A proline in a short loop between two strands is the landmark of this site on a bacterial HTH hxlR-type domain-containing protein. Near it lie a second loop and a helix bearing two glutamates. The binder is a 117-residue nanobody, and both chains are numbered sequentially, with no antibody numbering scheme. All structures and binding outcomes here come from computation; none is measured.

Target: MPGRPVRGSDTGRPLMAALDLFGRRWVLRIVWELRDGPVGFRALQQRCDNMSSSVLRQRLTELLEARIVTQQPDTTYTLSELGHEAHQALRPLADWSEKWSQP

Starting binder: QVQLVESGGGLVQAGDSLRLSCAASGRTSSLIYMGWFRQAPGKERERVASILTRSGRTDYADSVKGRFTISRDNAKRTLYLQMNTLKPEDTAVYYCAATDDDQEHYWGQGTQVTVSS

The two are predicted to dock like this:
């Protein structure tokens, strides 16, 4: 969450908090896989290369607490309004990284 | 605490239009998500359409895109589903549902929609 001490900042700057969250394994992949609407736990697991259930549950808890993900009444997961904004904010970085990875 | 009550269901002919309403009461300002779900006999409940309450961002199941429109009134107490070009496959009990900012979920009682050929 913004406002807490994070790596590289004693003041807990929001950007560093975001980088800490989105740098965790599978977090960006989960956000990507939820971009087009609600996905159930098992389907999301399958889309994320069959990651372990315990890791997926932990990441979803973190994303729920950060208000990036919301669980729907049918128990599926979707991006929150903040989650959709974060996805769009990360798109230019993703595009640049594709360019960077070319020989 | 939120209560949801659907209305507007009925029997219609294929090709007709129908508008469902969902009246919300209680702490409706805490809702972050609202949506319509449906369940046909012998089938699993499926999402039809949803709306994020602050941005108005909508999402639709592929089977209803272009035919159904989800919306909320100006006071944001009533959720609507405008169903155009109805097909027999749309026959189901339609449910209103919502999620609040504490991740609590709320469901209405359902309203029957029957589309005859």
């Amino acid at each position: 969450m913004p406002g807490r001490p994070v790596r590289g900042s004693d003041t807990g700057r929001p950007l560093m908090a975001a980088l800490d969250l989105f740098g965790r394994r599978w977090v960006l992949r989960i956000v990507w896989e939820l971009r087009d609407g609600p996905v159930g736990f098992r389907a999301l697991q399958q889309r994320c290369d069959n990651m372990s259930s315990s890791v997926l549950r932990q990441r979803l808890t973190e994303l729920l607490e950060a208000r990036i993900v919301t669980q729907q009444p049918d128990t599926t997961y979707t991006l929150s309004e903040l989650g959709h904004e974060a996805h769009q904010a990360l798109r230019p970085l993703a595009d640049w990284s594709e360019k960077w990875s070319q020989p | 605490q939120v209560q949801l009550v659907e209305s507007g269901g009925g029997l219609v002919q294929a090709g007709d239009s129908l508008r469902l309403s969902c009246a919300a009461s209680g702490r409706t300002s805490s809702l972050i998500y609202m949506g319509w779900f449906r369940q046909a006999p012998g089938k699993e409940r499926e999402r039809v359409a949803s709306i994020l309450t602050r941005s108005g961002r909508t999402d639709y199941a592929d089977s209803v895109k272009g035919r159904f429109t989800i919306s909320r009134d100006n006071a944001k107490r009533t959720l609507y589903l405008q169903m155009n070009t109805l097909k027999p496959e749309d026959t189901a009990v339609y449910y209103c549902a919502a999620t609040d900012d504490d991740q609590e979920h709320y469901w209405g009682q359902g309203t029957q929609v029957t589309v005859s050929s």

At the outset, binder Y33, A97, H105 and W107 gather around that proline, target P73, while CDR2 meets target E81 and H84. Each variant is built on, and compared with, the best design so far, called the reference.

## Variant 1: Y33L

With Y33L in CDR1, predicted recognition of the target is better. The tyrosine rests on target Q72 and P73, and leucine keeps only Q72. Meanwhile binder F37 reaches P73, D59 reaches target P38, and Q103 hydrogen-bonds to target T70, so the smaller side chain may let its neighbours settle closer. This becomes the reference.

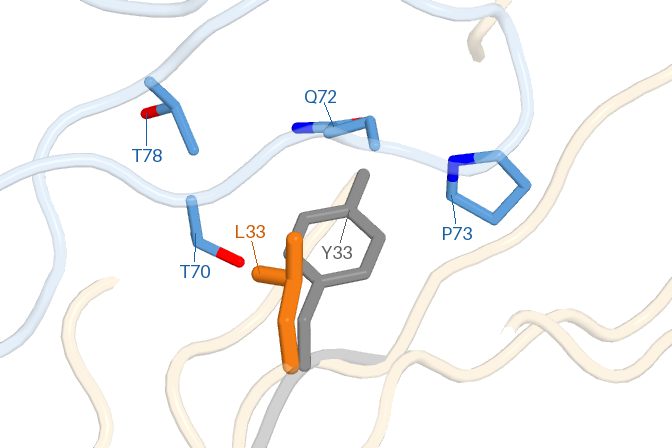
Y33L beside target Q72 and P73, with the old side chain gray, the new one orange and target residues blue. The close-ups each come from a single predicted structure, whose polar contacts are dashed; only those that persist from model to model count as bonds in the text.

## Variant 2: R54D

The binder carrying R54D in CDR2 is predicted to underperform the reference. The arginine lies against target E81 and hydrogen-bonds to it through its backbone. Aspartate brings a like charge close, and the backbone bonds from both 54 and S55 disappear. Repulsion probably outweighs a new salt bridge from binder R57 to E81.

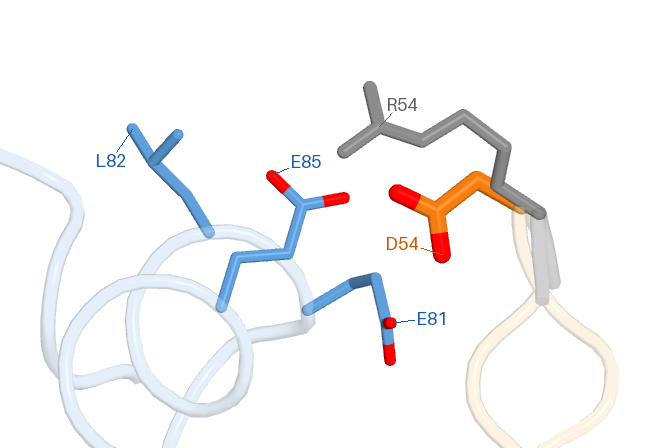
R54D near target E81 and E85.

## Variant 3: R54Y and D59K

For R54Y with D59K, both in CDR2, predicted binding is greatly weakened. The original residues touch target E81 and P38, respectively. The variant has no reliable modelled placement, and neither mutation can be singled out.

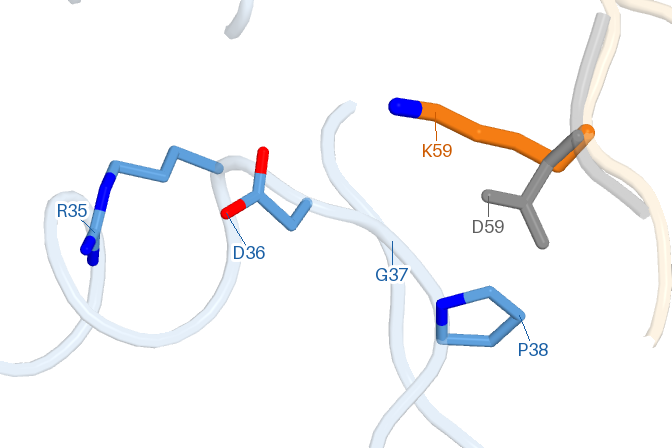
D59K beside target R35, D36, G37 and P38.

## Variant 4: H105L

With H105L in CDR3, predicted recognition is far poorer. The histidine sits against target Q72 and P73. Leucine might seem a natural partner for proline, but no dependable pose emerges, so contacts cannot explain the loss.

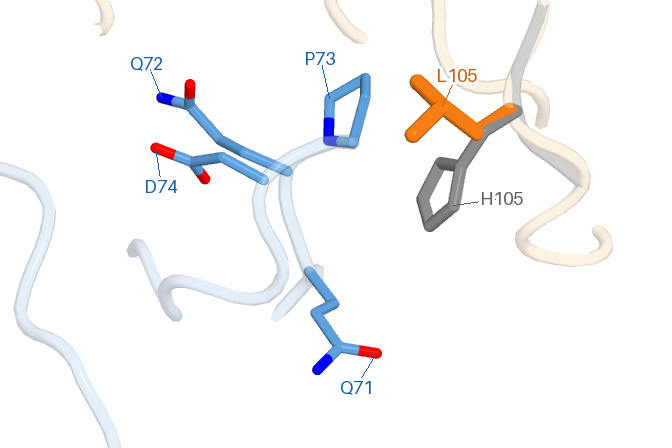
H105L laid onto the earlier design's pose, near target Q72 and P73.

## Variant 5: Q103T

The binder carrying Q103T in CDR3 is expected to bind far less well than the reference. The glutamine hydrogen-bonds to target T70 and the backbone of Q71. Threonine is shorter and branches near the backbone, which may fit poorly, but the modelled complex is too uncertain to say.

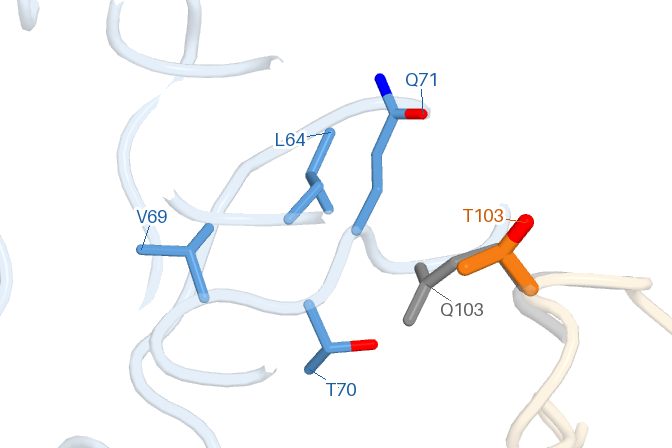
Q103T laid onto the earlier design's pose, near target T70 and Q71.

## Variant 6: D59S

For D59S, predicted binding is essentially unchanged. Aspartate leans on target P38, whereas serine only grazes D36, G37 and P38. The aspartate apparently contributes little, and the reference stands.

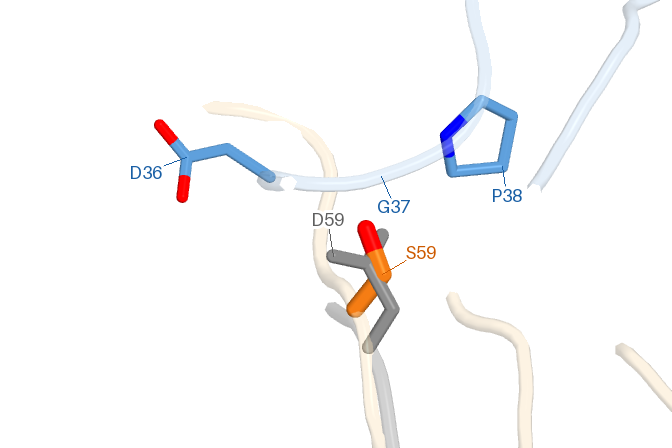
D59S beside target D36, G37 and P38.

## Variant 7: L52D and R57Q

With L52D and R57Q in CDR2, predicted recognition is far poorer. The leucine contacts target E81 and the arginine contacts H84, but the variant finds no convincing pose. Another acid near E81 is a plausible cause, though the two mutations are not separated.

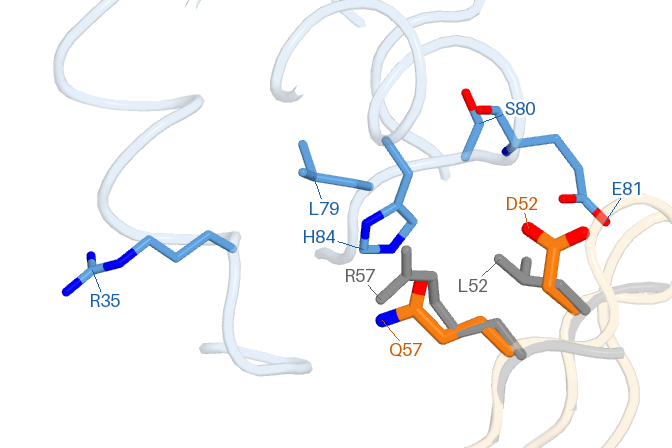
L52D and R57Q laid onto the earlier design's pose, near target E81 and H84.

## Variant 8: S55D

The binder carrying S55D in CDR2 falls behind the reference in predicted binding. Serine hydrogen-bonds to target E81 through both backbone and hydroxyl. Aspartate keeps the backbone bond but replaces a donor with a negative charge, so it likely repels E81.

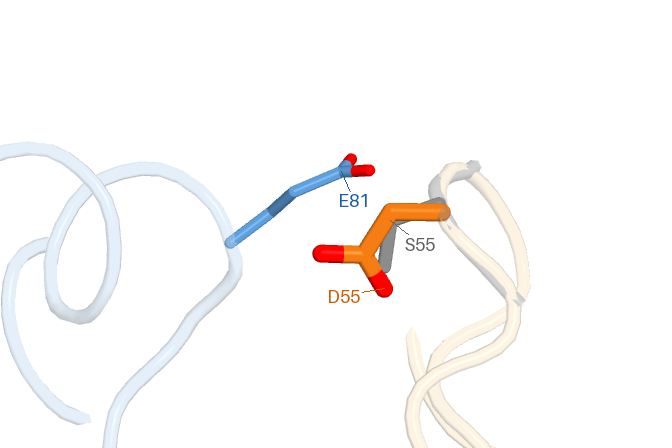
S55D beside target E81.

## Variant 9: S50N and D59N

For S50N with D59N, both in CDR2, predicted binding is improved. N50 settles against target Q72, which serine hardly reaches. N59 keeps the P38 contact and, able to donate where aspartate cannot, hydrogen-bonds to the backbone of target D36. Binder T99 gains a bond to the target Q71 backbone, while F37 leaves P73. Either mutation could be responsible, and both enter the reference.

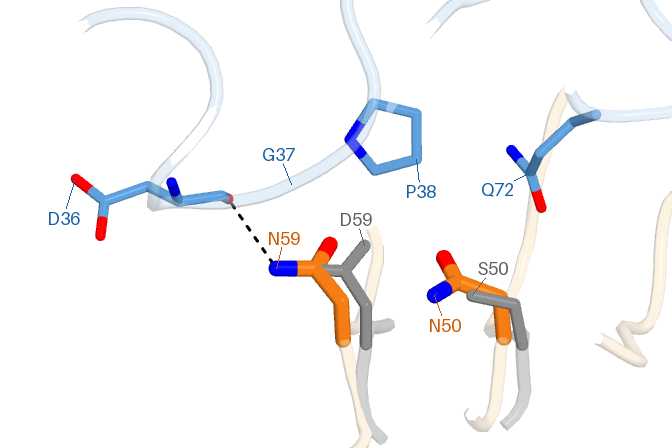
S50N and D59N with target Q72, D36, G37 and P38.

## Variant 10: L52K and Q103N

With L52K and Q103N, predicted recognition is far poorer. The leucine meets target E81, and the glutamine bonds to T70 and Q71. Although lysine could in principle pair with E81, no trustworthy pose results, and the loss cannot be assigned to either mutation.

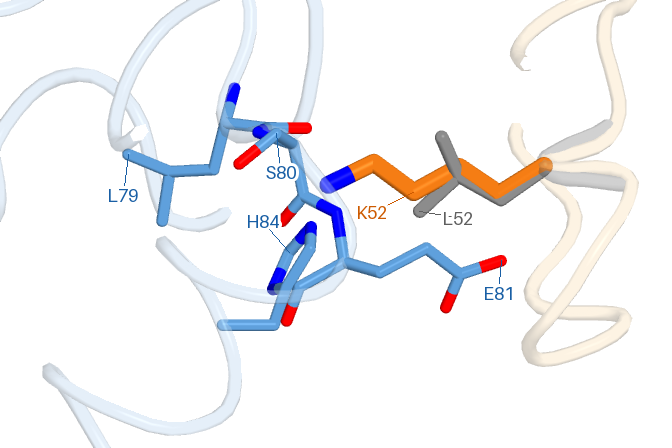
L52K laid onto the earlier design's pose, near target E81 and H84.

## Variant 11: H105T

The binder carrying H105T roughly matches the reference in predicted binding. Histidine now touches target Q71 and P73. Threonine keeps only P73, but binder F37 returns to the proline, perhaps compensating. The reference keeps histidine.

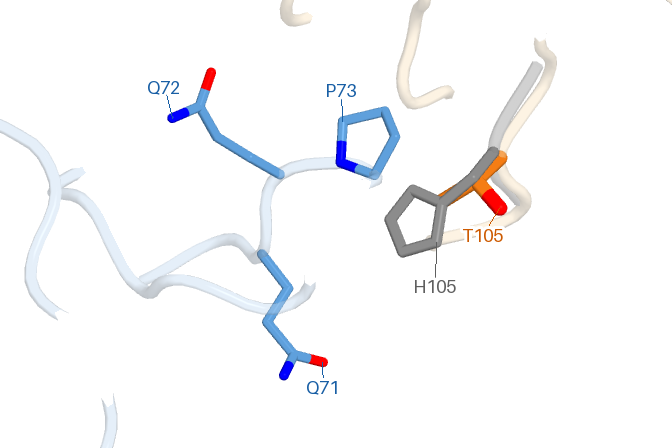
H105T beside target Q71, Q72 and P73.

## Variant 12: T53V

For T53V in CDR2, predicted binding is about the same. Both residues merely brush target E81, so the hydroxyl seems dispensable. A new salt bridge between binder R54 and target E85 brings no clear gain, and the mutation is not kept.

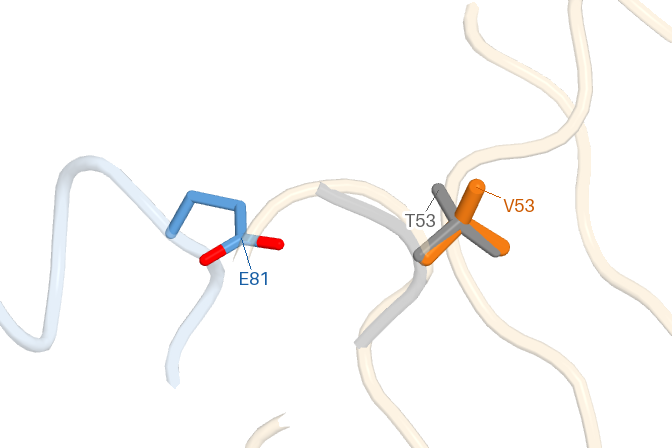
T53V near target E81.

## Variant 13: Y106H

With Y106H in CDR3, predicted recognition is intact. Tyrosine only skims target P73, and histidine makes no lasting contact, although binder F37 regains P73. The position looks peripheral, and the reference stays.

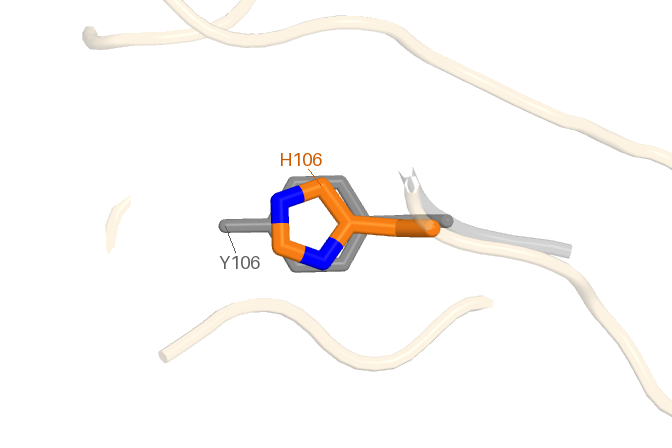
Y106H, with no target residue close enough to draw.

## Variant 14: H105Q

The binder carrying H105Q is predicted to underperform the reference. Glutamine keeps the target P73 contact and trades histidine's packing on Q71 for hydrogen bonds to the Q71 and Q72 backbone. These contacts do not explain the decline, a reminder that added hydrogen bonds need not help.

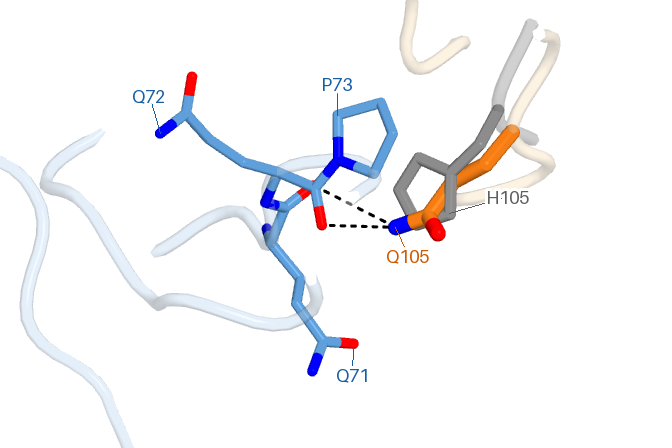
H105Q beside target Q71, Q72 and P73.

## Variant 15: L52Y and R54N

For L52Y with R54N, predicted binding is weakened. Tyrosine extends beyond leucine's E81 contact, lying along target L79, S80 and H84 and hydrogen-bonding to T78, H84 and the L79 backbone. However, N54 loses arginine's hold on E81, and binder T99 loses its bond to Q71. These losses may outweigh the gains, but neither mutation is tested alone.

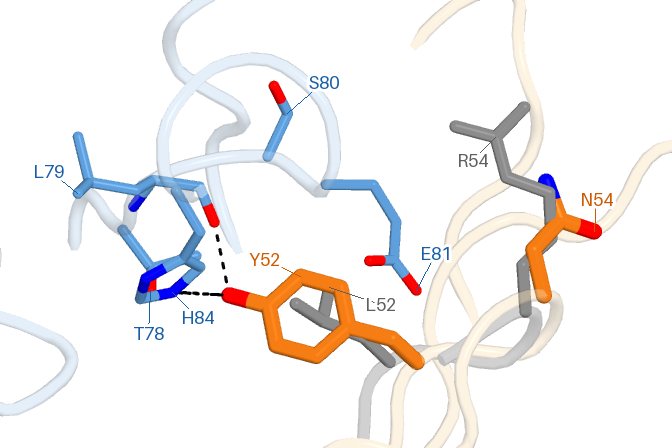
L52Y and R54N beside target T78, L79, S80, E81 and H84.

## Variant 16: Y106F

With Y106F, predicted recognition is intact. Tyrosine's faint touch on target P73 gives way to no steady contact, again suggesting a peripheral position. The reference is unchanged.

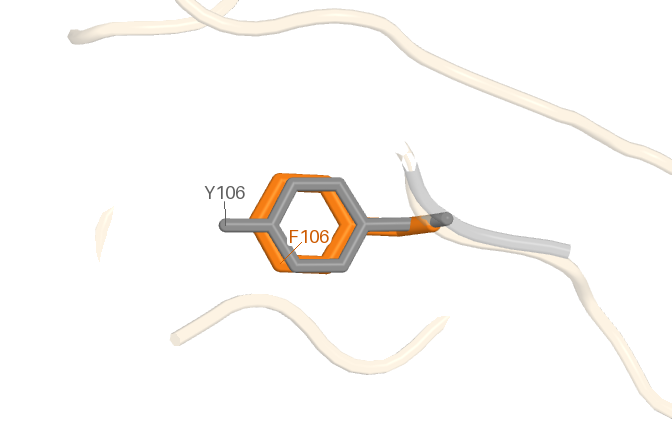
Y106F, with no target residue near enough to show.

## Variant 17: Q103L

The binder carrying Q103L is about level with the reference in predicted binding. Leucine gives up both hydrogen bonds and only grazes target L64, T70 and Q71. Those bonds therefore seem dispensable here. Length or shape may matter more, since both variants with a shorter residue fare badly, though one has a second mutation. Glutamine stays.

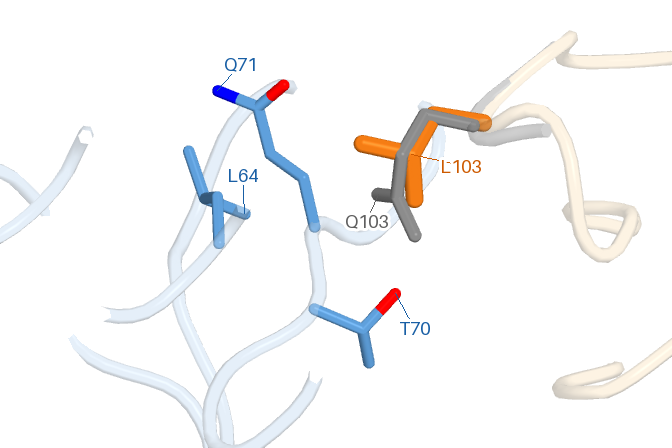
Q103L near target L64, T70 and Q71.

## Variant 18: N50S and H105T

For N50S with H105T, predicted binding is weakened. Serine loses most of asparagine's contact with target Q72, and threonine keeps P73 but not Q71. Because H105T alone is neutral, the result points to N50 as useful, at least alongside T105.

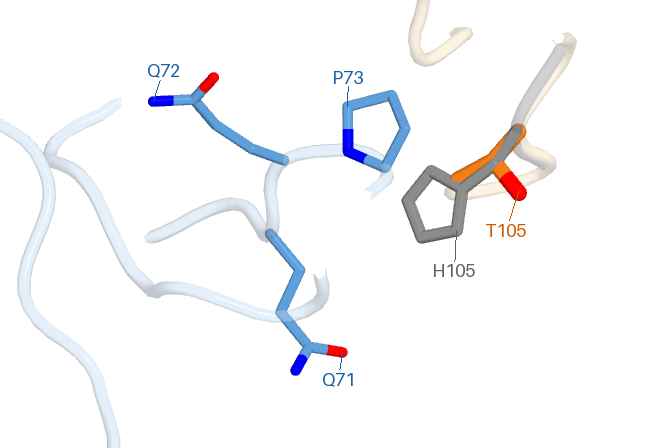
H105T near target Q71, Q72 and P73.

## Variant 19: N59W

With N59W, predicted recognition is better. Tryptophan retains the hydrogen bond to the target D36 backbone and covers G37 as well as P38. A broad ring with an NH donor plausibly suits this loop, where glycine leaves the backbone exposed. Binder framework residue R47 also gains a salt bridge with target D74 and a contact with T76. The mutation is kept.

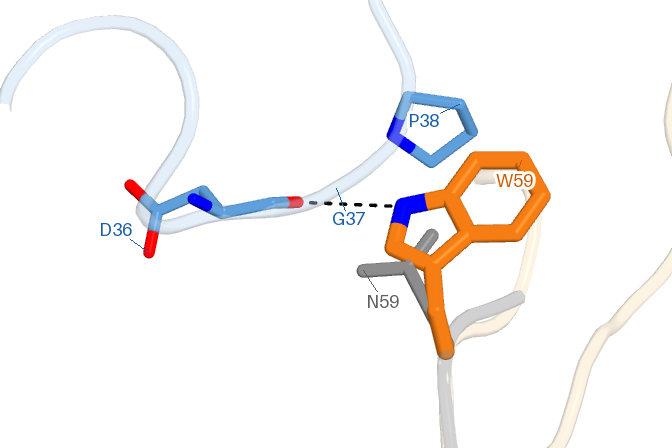
N59W against target D36, G37 and P38.

## What the target asks of a binder

The best design is variant 19, which differs from the start by Y33L, S50N and D59W. It has a confidently modelled interface and is predicted to bind far better than the starting binder.

Final binder: QVQLVESGGGLVQAGDSLRLSCAASGRTSSLILMGWFRQAPGKERERVANILTRSGRTWYADSVKGRFTISRDNAKRTLYLQMNTLKPEDTAVYYCAATDDDQEHYWGQGTQVTVSS

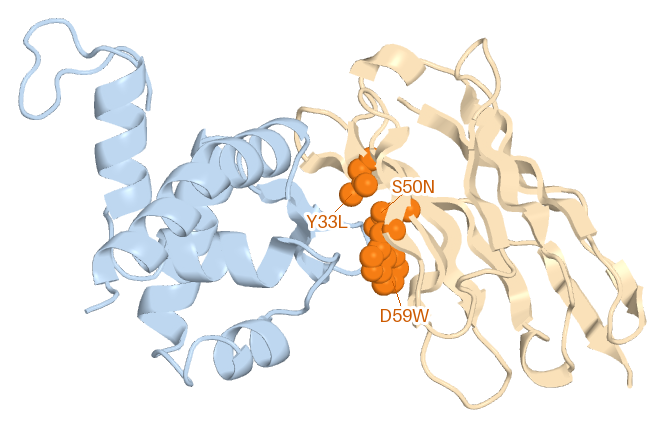
The whole final complex, with the target pale blue, the binder pale orange and side chains that differ from the start as orange spheres.

Around target Q72 and P73, the predictions favor leucine over tyrosine at binder 33 and asparagine at 50, with A97, H105 and W107 enclosing the proline. Threonine is tolerated at 105, but leucine and glutamine are disfavored. Beside target T70, binder 103 accepts glutamine or leucine, while threonine is best avoided.

At the target's D36 to P38 loop, they favor a large aromatic hydrogen-bond donor at binder 59, with R47 nearby pairing with target D74. At the helix, they favor keeping L52, R54, S55 and R57, which supply packing, donors and positive charge around target E81, H84 and E85. Binder 53 and 106 tolerate the changes tried. The clearest thing to avoid is an acidic side chain facing target E81.